Antibody Fv variants against an HTH hxlR-type domain-containing protein from Methanobacteriaceae

Target sequence: MAKFESNYCPVNETLKIISGKWHLLIIRDLFFGKTRFKEFKEDKPALSNKVLTECLKDLESNGLISKTNIDDSKITEYSLTEEGKRMNRILYELAMFTLEKDDTATDDESEEMTNIFKNTLNID

Starting Fv, numbered sequentially along each chain: VH: EVQLVESGGGLVQPGRSLRLSCTASGFDLSKYAISWVRQAPGKGLEWVAEILSKKRGGHTEYAESVKGRFTISRDDSKSIVYLQMNSLRTEDTALYYCTRVSGLYFSEGPSPYAAFRVWGKGTTVTVSS VL: DIQMTQSPSSVSASVGDRVTITCRASQSVYIYLNWYQQKPGKAPKLLIYAASTLQSGVPSRFSGSGSGTDFTLTISSLQPEDFASYFCQQGNRVPWTFGGGTKVEME

In silico complex, binder last:
């Protein structure tokens, strides 16, 4: 109680960490095997280098990702921290909300995508 | 119950044409993308062509080795996908499979994933003098 | 095009053996790597999709792992019905490409 005033909302505090759509989409990409700056950009034409750099710094400063340099190659790889992996259920529920409402997908496509998300995001 | 049955294979001379048919049963073909995958005798698998469902834009894609010579098309009212193969070459000799593609979600652009879940028995095409 | 290099090309094994097959992509396919089994005279059968997701009805002795460029199919304890050829296939971008295959034979 003393730590929190009338402005405390756990949902809002999480939104401060994932302050734009790019933050969640990069976390998604890391679960799905992307690890490099250019890979995050390949499917996101609206994402500028500056915005991606700021997003990666935000995620790192909040302890959700870490980076490593591969030898002397100047190649930087990003990975999820244990805390970053705990965003998995948020991503899962976002995906399921959309997938359950998508009339254009076949039953097979929906089941397959659900299974991919469950397995890739480590949902029980 | 879900089945794909290929037909129309045979022995043809180089430079000639052949049309393969893939007849679907046990499911609504109009909802699915279909690919052709071939396997030369004693060799591995080679993807040939793909047609998306009408809801996904009906777009077609071809392997470079067949582009300009082969045409994939669909007649959903008859539950059939066709592969028109023109200017056949000896290297087109193979067992041709029709497959139902899963995981294509985009109306255009690259899919985040494609897998071949349902396969027919195949139809043999032999191109020889 | 993304080239898929599969190894070994063949392996001789006995029932009960652990069999490991590897697949390498010439560029990253992230997790979009599938595995198929093919028996002589039959069409391929999907075993594993998205690197590690087991297709419904496939025995749990089959498993897949990897992401990016390096992938592995493992059969934990080979059964008589597992003598077959195995293929990987990348599903990340057209043209969809397959590995050269691995024939698992009875010793």
């Amino acid at each position: 109680m003393a730590k929190f005033e009338s402005n405390y909302c756990p949902v809002n505090e999480t939104l401060k960490i994932i302050s734009g759509k790019w933050h969640l989409l990069i976390i998604r990409d890391l679960f799905f095997g992307k690890t490099r700056f250019k890979e995050f950009k390949e499917d996101k034409p609206a994402l500028s280098n500056k915005v991606l750099t700021e997003c990666l710094k935000d995620l790192e400063s909040n302890g959700l990702i870490s980076k490593t340099n591969i030898d002397d190659s100047k190649i930087t790889e990003y990975s999820l921290t244990e805390e970053g992996k705990r965003m998995n259920r948020i991503l899962y529920e976002l995906a399921m909300f959309t997938l359950e409402k998508d009339d254009t997908a076949t039953d097979d496509e929906s089941e397959e995508m659900t299974n991919i998300f469950k397995n890739t995001l480590n949902i029980d | 119950e879900v089945q794909l049955v290929e037909s129309g294979g045979g022995l043809v001379q180089p430079g000639r044409s052949l049309r393969l048919s893939c007849t679907a049963s046990g499911f609504d073909l109009s909802k699915y993308a279909i690919s052709w995958v071939r396997q030369a005798p004693g060799k591995g698998l080679e993807w040939v062509a793909e047609i998306l469902s009408k809801k996904r834009g009906g777009h077609t894609e071809y392997a470079e080795s067949v582009k300009g010579r082969f045409t994939i098309s669909r007649d959903d009212s008859k539950s059939i996908v066709y592969l028109q193969m023109n200017s056949l070459r000896t290297e087109d000799t193979a067992l041709y499979y029709c497959t139902r593609v899963s995981g294509l979600y985009f109306s255009e652009g690259p899919s985040p994933y494609a897998a071949f879940r349902v396969w027919g028995k195949g139809t043999t095409v032999t191109v020889s003098s | 095009d993304i080239q898929m290099t599969q190894s070994p090309s063949s392996v001789s094994a006995s029932v009960g053996d652990r069999v490991t097959i590897t697949c390498r992509a010439s560029q990253s396919v992230y997790i979009y790597l599938n595995w198929y089994q093919q028996k002589p005279g039959k069409a391929p059968k999907l075993l594993i999709y998205a690197a590690s997701t087991l297709q419904s009805g496939v025995p749990s002795r089959f498993s897949g792992s990897g992401s990016g460029t390096d992938f592995t199919l493992t059969i934990s304890s080979l059964q008589p019905e597992d003598f077959a050829s195995y293929f990987c296939q990348q599903g990340n971008r057209v043209p969809w490409t397959f590995g050269g295959g691995t024939k698992v034979e009875m010793e």

All structures and binding effects described here were predicted by computation, not measured in a laboratory.

1. The first mutant made VL Y30K+I31E in the starting design, the initial template. VL Y30 had rested against target K34 and E39 and hydrogen-bonded to E42, while VL I31 touched target F32 and T120. All told, this mutant was predicted to bind far more weakly. It gave no reliable pose, but the two charged residues may have been poor replacements for aromatic and aliphatic packing.

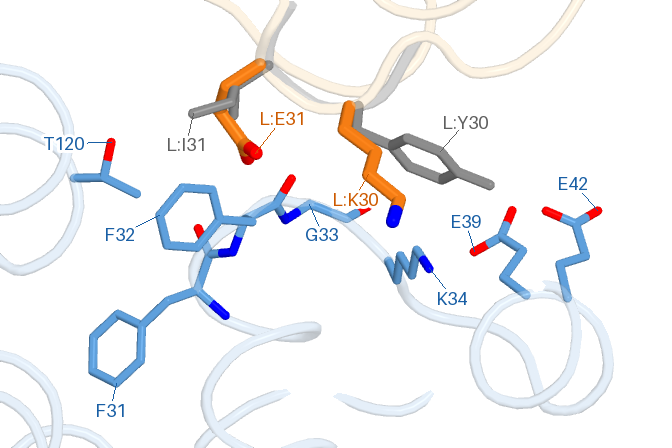
VL Y30K+I31E overlaid on the template's pose, with old side chains in gray, new ones in orange, and target residues including F32, K34, E39 and E42 in blue. The close-ups each come from a single predicted structure, whose polar contacts are dashed; the text goes by what most predictions agree on, which may be fewer bonds.

2. VH L104R + VL I31W replaced a leucine that grazed target E109 and the isoleucine lying against target F32 and T120. If tested, this pair was expected to come out behind the template. Its placement was too uncertain to assign contacts. Tryptophan may have been too bulky, although the arginine could also have been responsible.

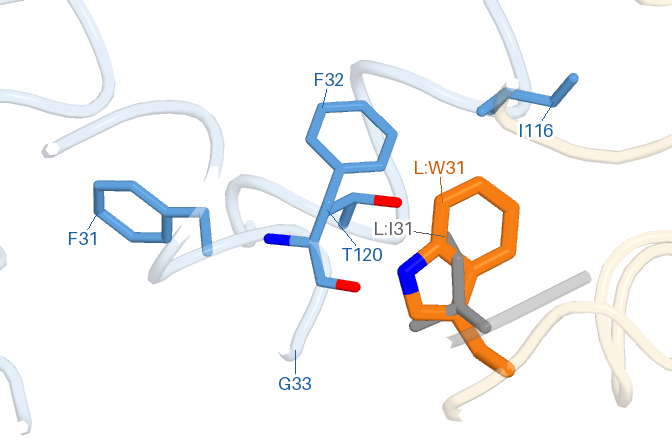
VL I31W beside target F31, F32, G33, I116 and T120.

3. VH A115T altered a CDR-H3 alanine that had no stable contact with the target. Predicted binding was about equal to that of the template, which was kept. Threonine found no steady partner either, which probably explained the small effect. Elsewhere, VL I31 lost its contact with target T120.

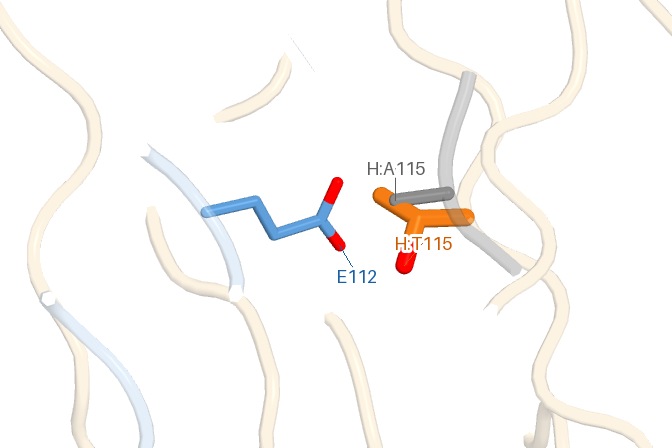
VH A115T near target E112.

4. VH L104S + VL I31D changed the same leucine near target E109 and the isoleucine on target F32 and T120. Modelled binding trailed that of the template by a wide margin, again without a dependable pose. Aspartate would plausibly suit the target's phenyl ring poorly. Every mutant replacing VL I31 fared worse, but each also carried a second substitution.

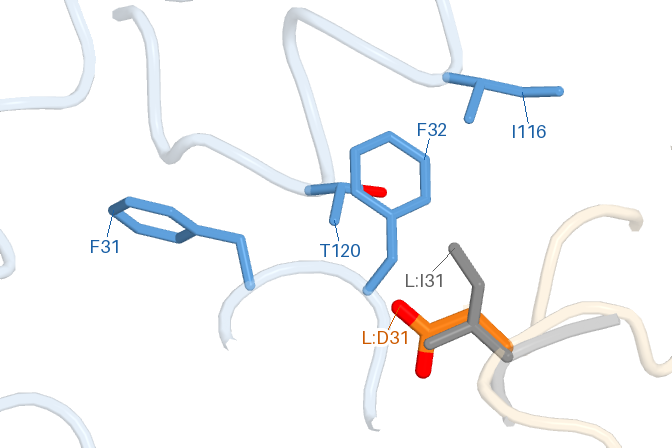
VL I31D overlaid on the template's pose, with target F31, F32, I116 and T120.

5. VH R56N+S102N replaced a CDR-H2 arginine with no lasting target contact and a CDR-H3 serine that hydrogen-bonded to target E112. The predictions made this pair a winner for binding, and it became the template. VH N56 made no steady contact and VH N102 only brushed target E112, so the contacts did not explain the gain, and neither substitution could be credited alone.

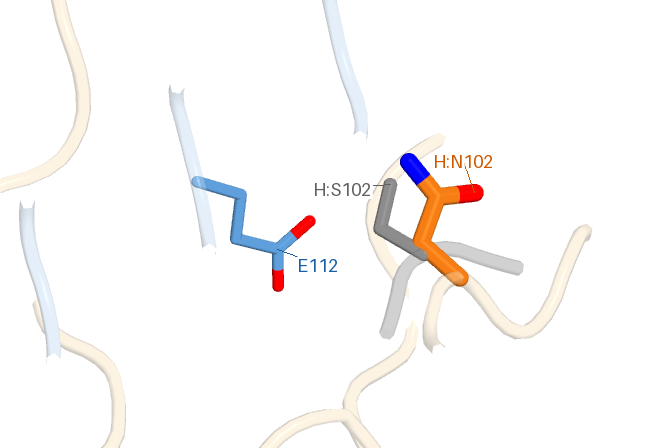
VH S102N beside target E112.

6. VL Y30A removed the ring that lay against target G33, K34 and E39 and the hydrogen bond to E42. Overall, the mutant was computed to bind more weakly than the template. Alanine only skimmed target F32 and G33, and the pose moved, with VH F106 leaving target M113 and meeting R28. The tyrosine's reach and broad surface probably helped hold the Fv in position.

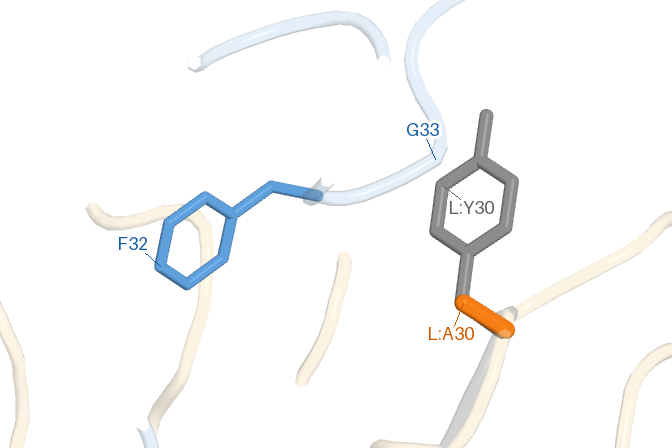
VL Y30A near target F32 and G33, with the template overlaid on the new pose.

7. VH S107G+A115T changed a serine in slight contact with target D43 and the alanine that still had no steady partner. In a test, this mutant was expected to finish far ahead of the template, and both substitutions were carried forward. VH T115 now hydrogen-bonded to and pressed against target E112, which VH L104 also reached. VH N102 gained a hydrogen bond to target D108 and packing on E109, while VH E108 lost bonds to target K21 and R28. Glycine may have let the loop settle against the acidic helix. Since VH A115T alone had been neutral, any benefit from it probably depended on the glycine or the earlier asparagines.

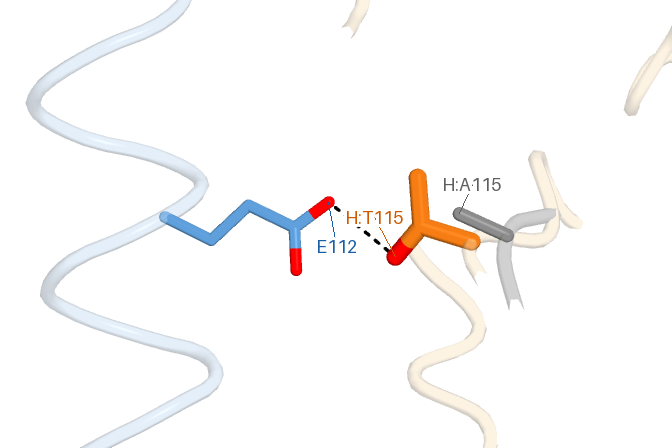
VH A115T beside target E112.

8. VH N102T + VL S52Y replaced the asparagine that hydrogen-bonded to target D108 and E112 and packed against E109 and E112, plus a serine bonded to target N119. Predicted binding was far worse than the template's. Threonine kept only the packing on target E112, while tyrosine leaned on target N119 and T120 and hydrogen-bonded to T120. Losing the amide's bonds was a likely cost, though the bulky tyrosine could have contributed.

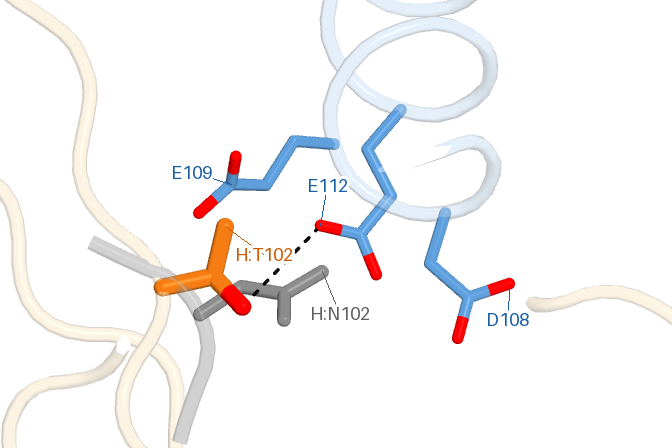
VH N102T with target D108, E109 and E112.

9. VH N102P + VL Y32N changed that same asparagine between target D108 and E112, along with a tyrosine resting on target F32. Computed binding fell far short of the template's. Neither new residue held a contact, the pose shifted, and VH K31 and Y32 left target T106. Proline cannot donate hydrogen bonds and asparagine lacks an aromatic face, so two separate anchors were probably weakened together.

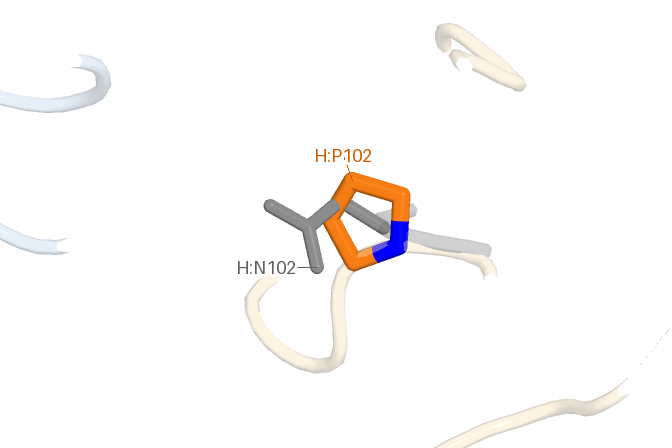
VH N102P with the template overlaid on the new pose and no target residue near enough to draw.

10. VH G103L added a side chain where glycine had only grazed target E109. On the predictions it counted as a winner, and it became the template. The leucine itself made no steady contact. Further along the loop, VH E108 gained a salt bridge to target R28 and packing on K44, while approaching the like-charged D29. The benefit was probably indirect, perhaps through a restriction of the loop's shape.

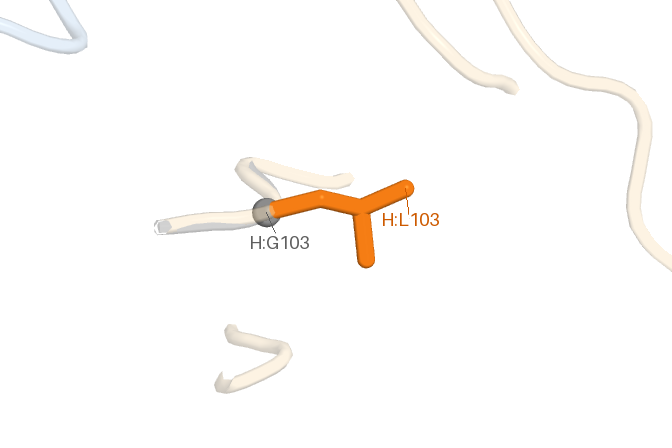
VH G103L, with no target residue close enough to be shown.

11. VH N102E+Y105V replaced the asparagine bonded to target D108 and E112 and a tyrosine that lightly touched target M113. Taken together, the substitutions were predicted to weaken binding greatly. The glutamate lost the hydrogen bonds and sat close to target E112, while valine still only brushed M113. Repulsion from the acidic helix was the likeliest cause, though it was not tested separately.

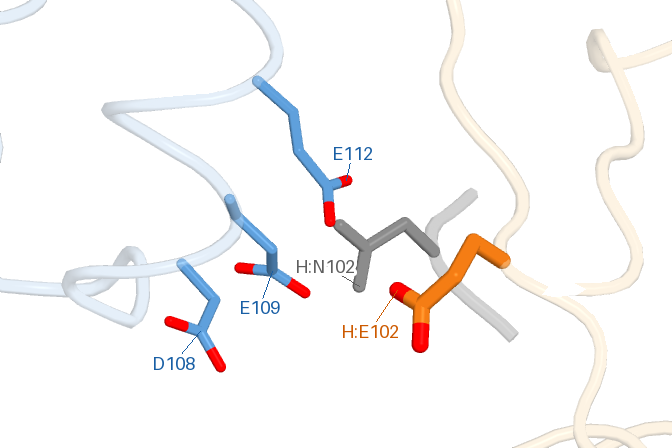
VH N102E with target D108, E109 and E112.

12. VH F106E+G109S changed a phenylalanine nestled among target F32, M113, I116 and F117, its backbone bonded to R28, and a glycine that skimmed target D43. If tested, the mutant was expected to land far behind the template. Glutamate formed salt bridges with target R28 and K34 but lay near D29 and D43, and serine packed against D43. The new ion pairs apparently could not make up for the lost hydrophobic contacts and the nearby like charges.

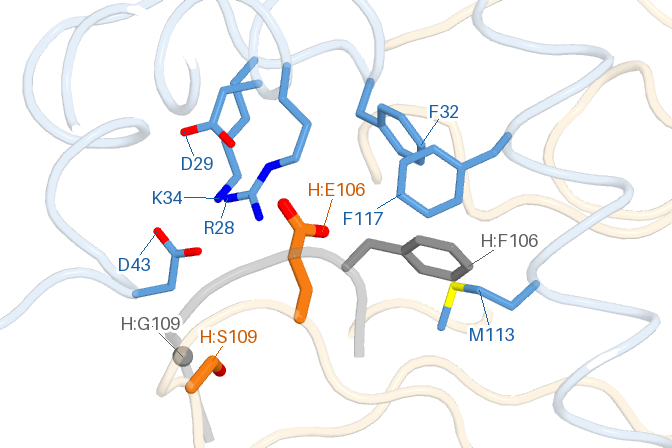
VH F106E+G109S with target R28, D29, F32, K34, D43, M113 and F117.

13. VH Y32H exchanged a CDR-H1 tyrosine that lay against target T106. Predicted affinity was roughly equal to that of the template, which stayed in place. Histidine kept the same contact, suggesting that a smaller ring was sufficient there.

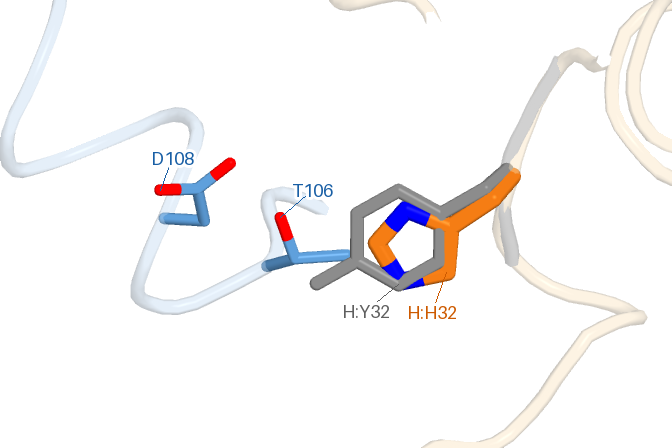
VH Y32H beside target T106 and D108.

14. VL Y49S shortened a framework residue that packed against target E112 and I116 and hydrogen-bonded to N115. Modelled binding resembled that of the template, and the tyrosine was retained. Serine hydrogen-bonded to target E112, the VH L103 backbone bonded to target E109, and VL T53 met target I116 as VH Y113 left it. These gains may have balanced the losses.

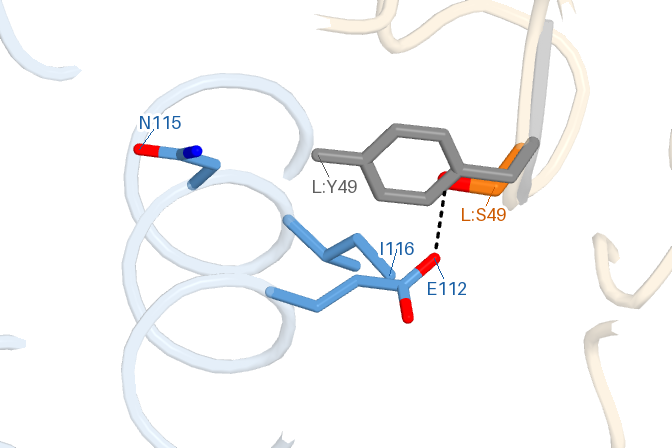
VL Y49S with target E112, N115 and I116.

15. VH L104R + VL Y32F replaced the leucine now lying across target E109, E112 and M113 and the tyrosine on target F32. The predictions marked this pair a loser for binding. Arginine formed salt bridges with target D102 and E109 and touched A105, E109 and M113, but no longer E112. The new phenylalanine still met target F32. The cost of partly burying a charge may have outweighed the salt bridges, although the missing tyrosine hydroxyl could also have mattered.

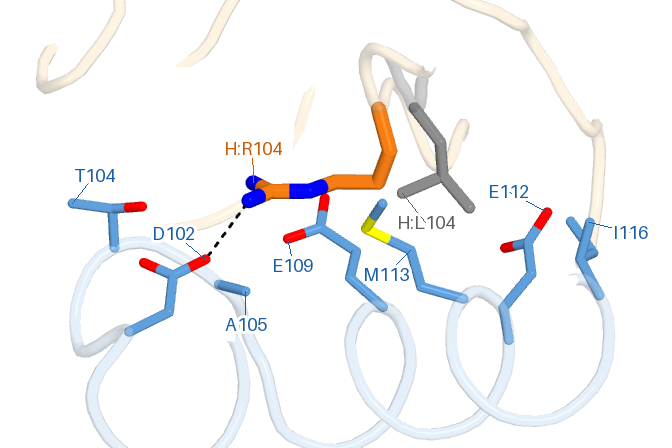
VH L104R with target residues including D102, A105, E109, E112 and M113.

16. VH E108N neutralized a glutamate that formed salt bridges with target R28 and K44 but sat near D29. On balance, the mutant was predicted to bind about as well as the template, and it was not adopted. Asparagine only grazed target K34, to which the VH G107 backbone gained a hydrogen bond. That bond and relief from repulsion may have offset the lost salt bridges.

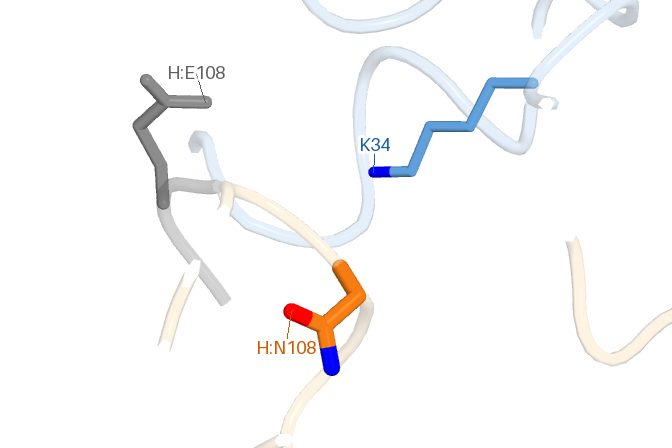
VH E108N near target K34, with the template overlaid on the new pose.

17. VH Y32R+N102H changed the tyrosine on target T106 and the asparagine bonded to target D108 and E112. If tested, it was expected to come out level with the template, which was kept. Arginine formed salt bridges with target D108 and E109, while histidine retained a hydrogen bond and packing with E112 alone. Histidine probably filled part of the asparagine's role, and arginine may have made up the rest.

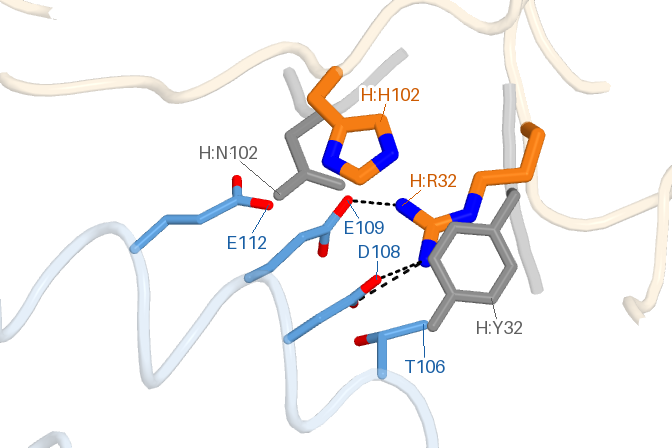
VH Y32R+N102H with target T106, D108, E109 and E112.

The best design overall was mutant 10, which carried VH R56N+S102N+G103L+S107G+A115T. It was predicted to bind far better than the starting Fv, and its interface was modelled with confidence.

Final sequence: VH: EVQLVESGGGLVQPGRSLRLSCTASGFDLSKYAISWVRQAPGKGLEWVAEILSKKNGGHTEYAESVKGRFTISRDDSKSIVYLQMNSLRTEDTALYYCTRVNLLYFGEGPSPYATFRVWGKGTTVTVSS VL: DIQMTQSPSSVSASVGDRVTITCRASQSVYIYLNWYQQKPGKAPKLLIYAASTLQSGVPSRFSGSGSGTDFTLTISSLQPEDFASYFCQQGNRVPWTFGGGTKVEME

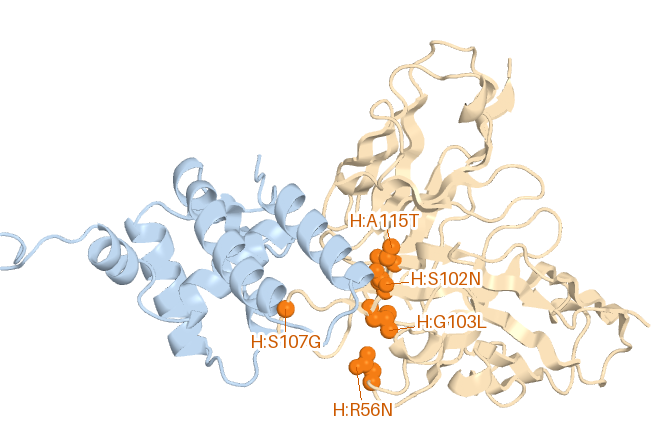
The whole final complex, with the target in pale blue, the Fv in pale orange, and side chains that differ from the start as orange spheres.

Along the target's acidic helix, at D108, E109 and E112, the predictions favored hydrogen-bond donors: asparagine at VH 102 and threonine at VH 115, alongside the salt bridges from VH R100 and R117. They also favored VH L103, and VH G107 together with T115, possibly for loop shape. On the hydrophobic surface of target F32, M113, I116 and F117, they favored keeping aromatic or aliphatic side chains at VH 104, VH 106, VL 31 and VL 32, with VL Y30 covering the neighboring loop. VH Y32, VH E108 and VL Y49 tolerated the replacements tried.

The predictions argued against trimming VL Y30 to alanine. With less certainty, because these substitutions came in pairs, they also disfavored glutamate, proline or threonine at VH 102, acidic or very bulky residues at VL 31, and trading the hydrophobic packing of VH L104 or F106 for salt bridges.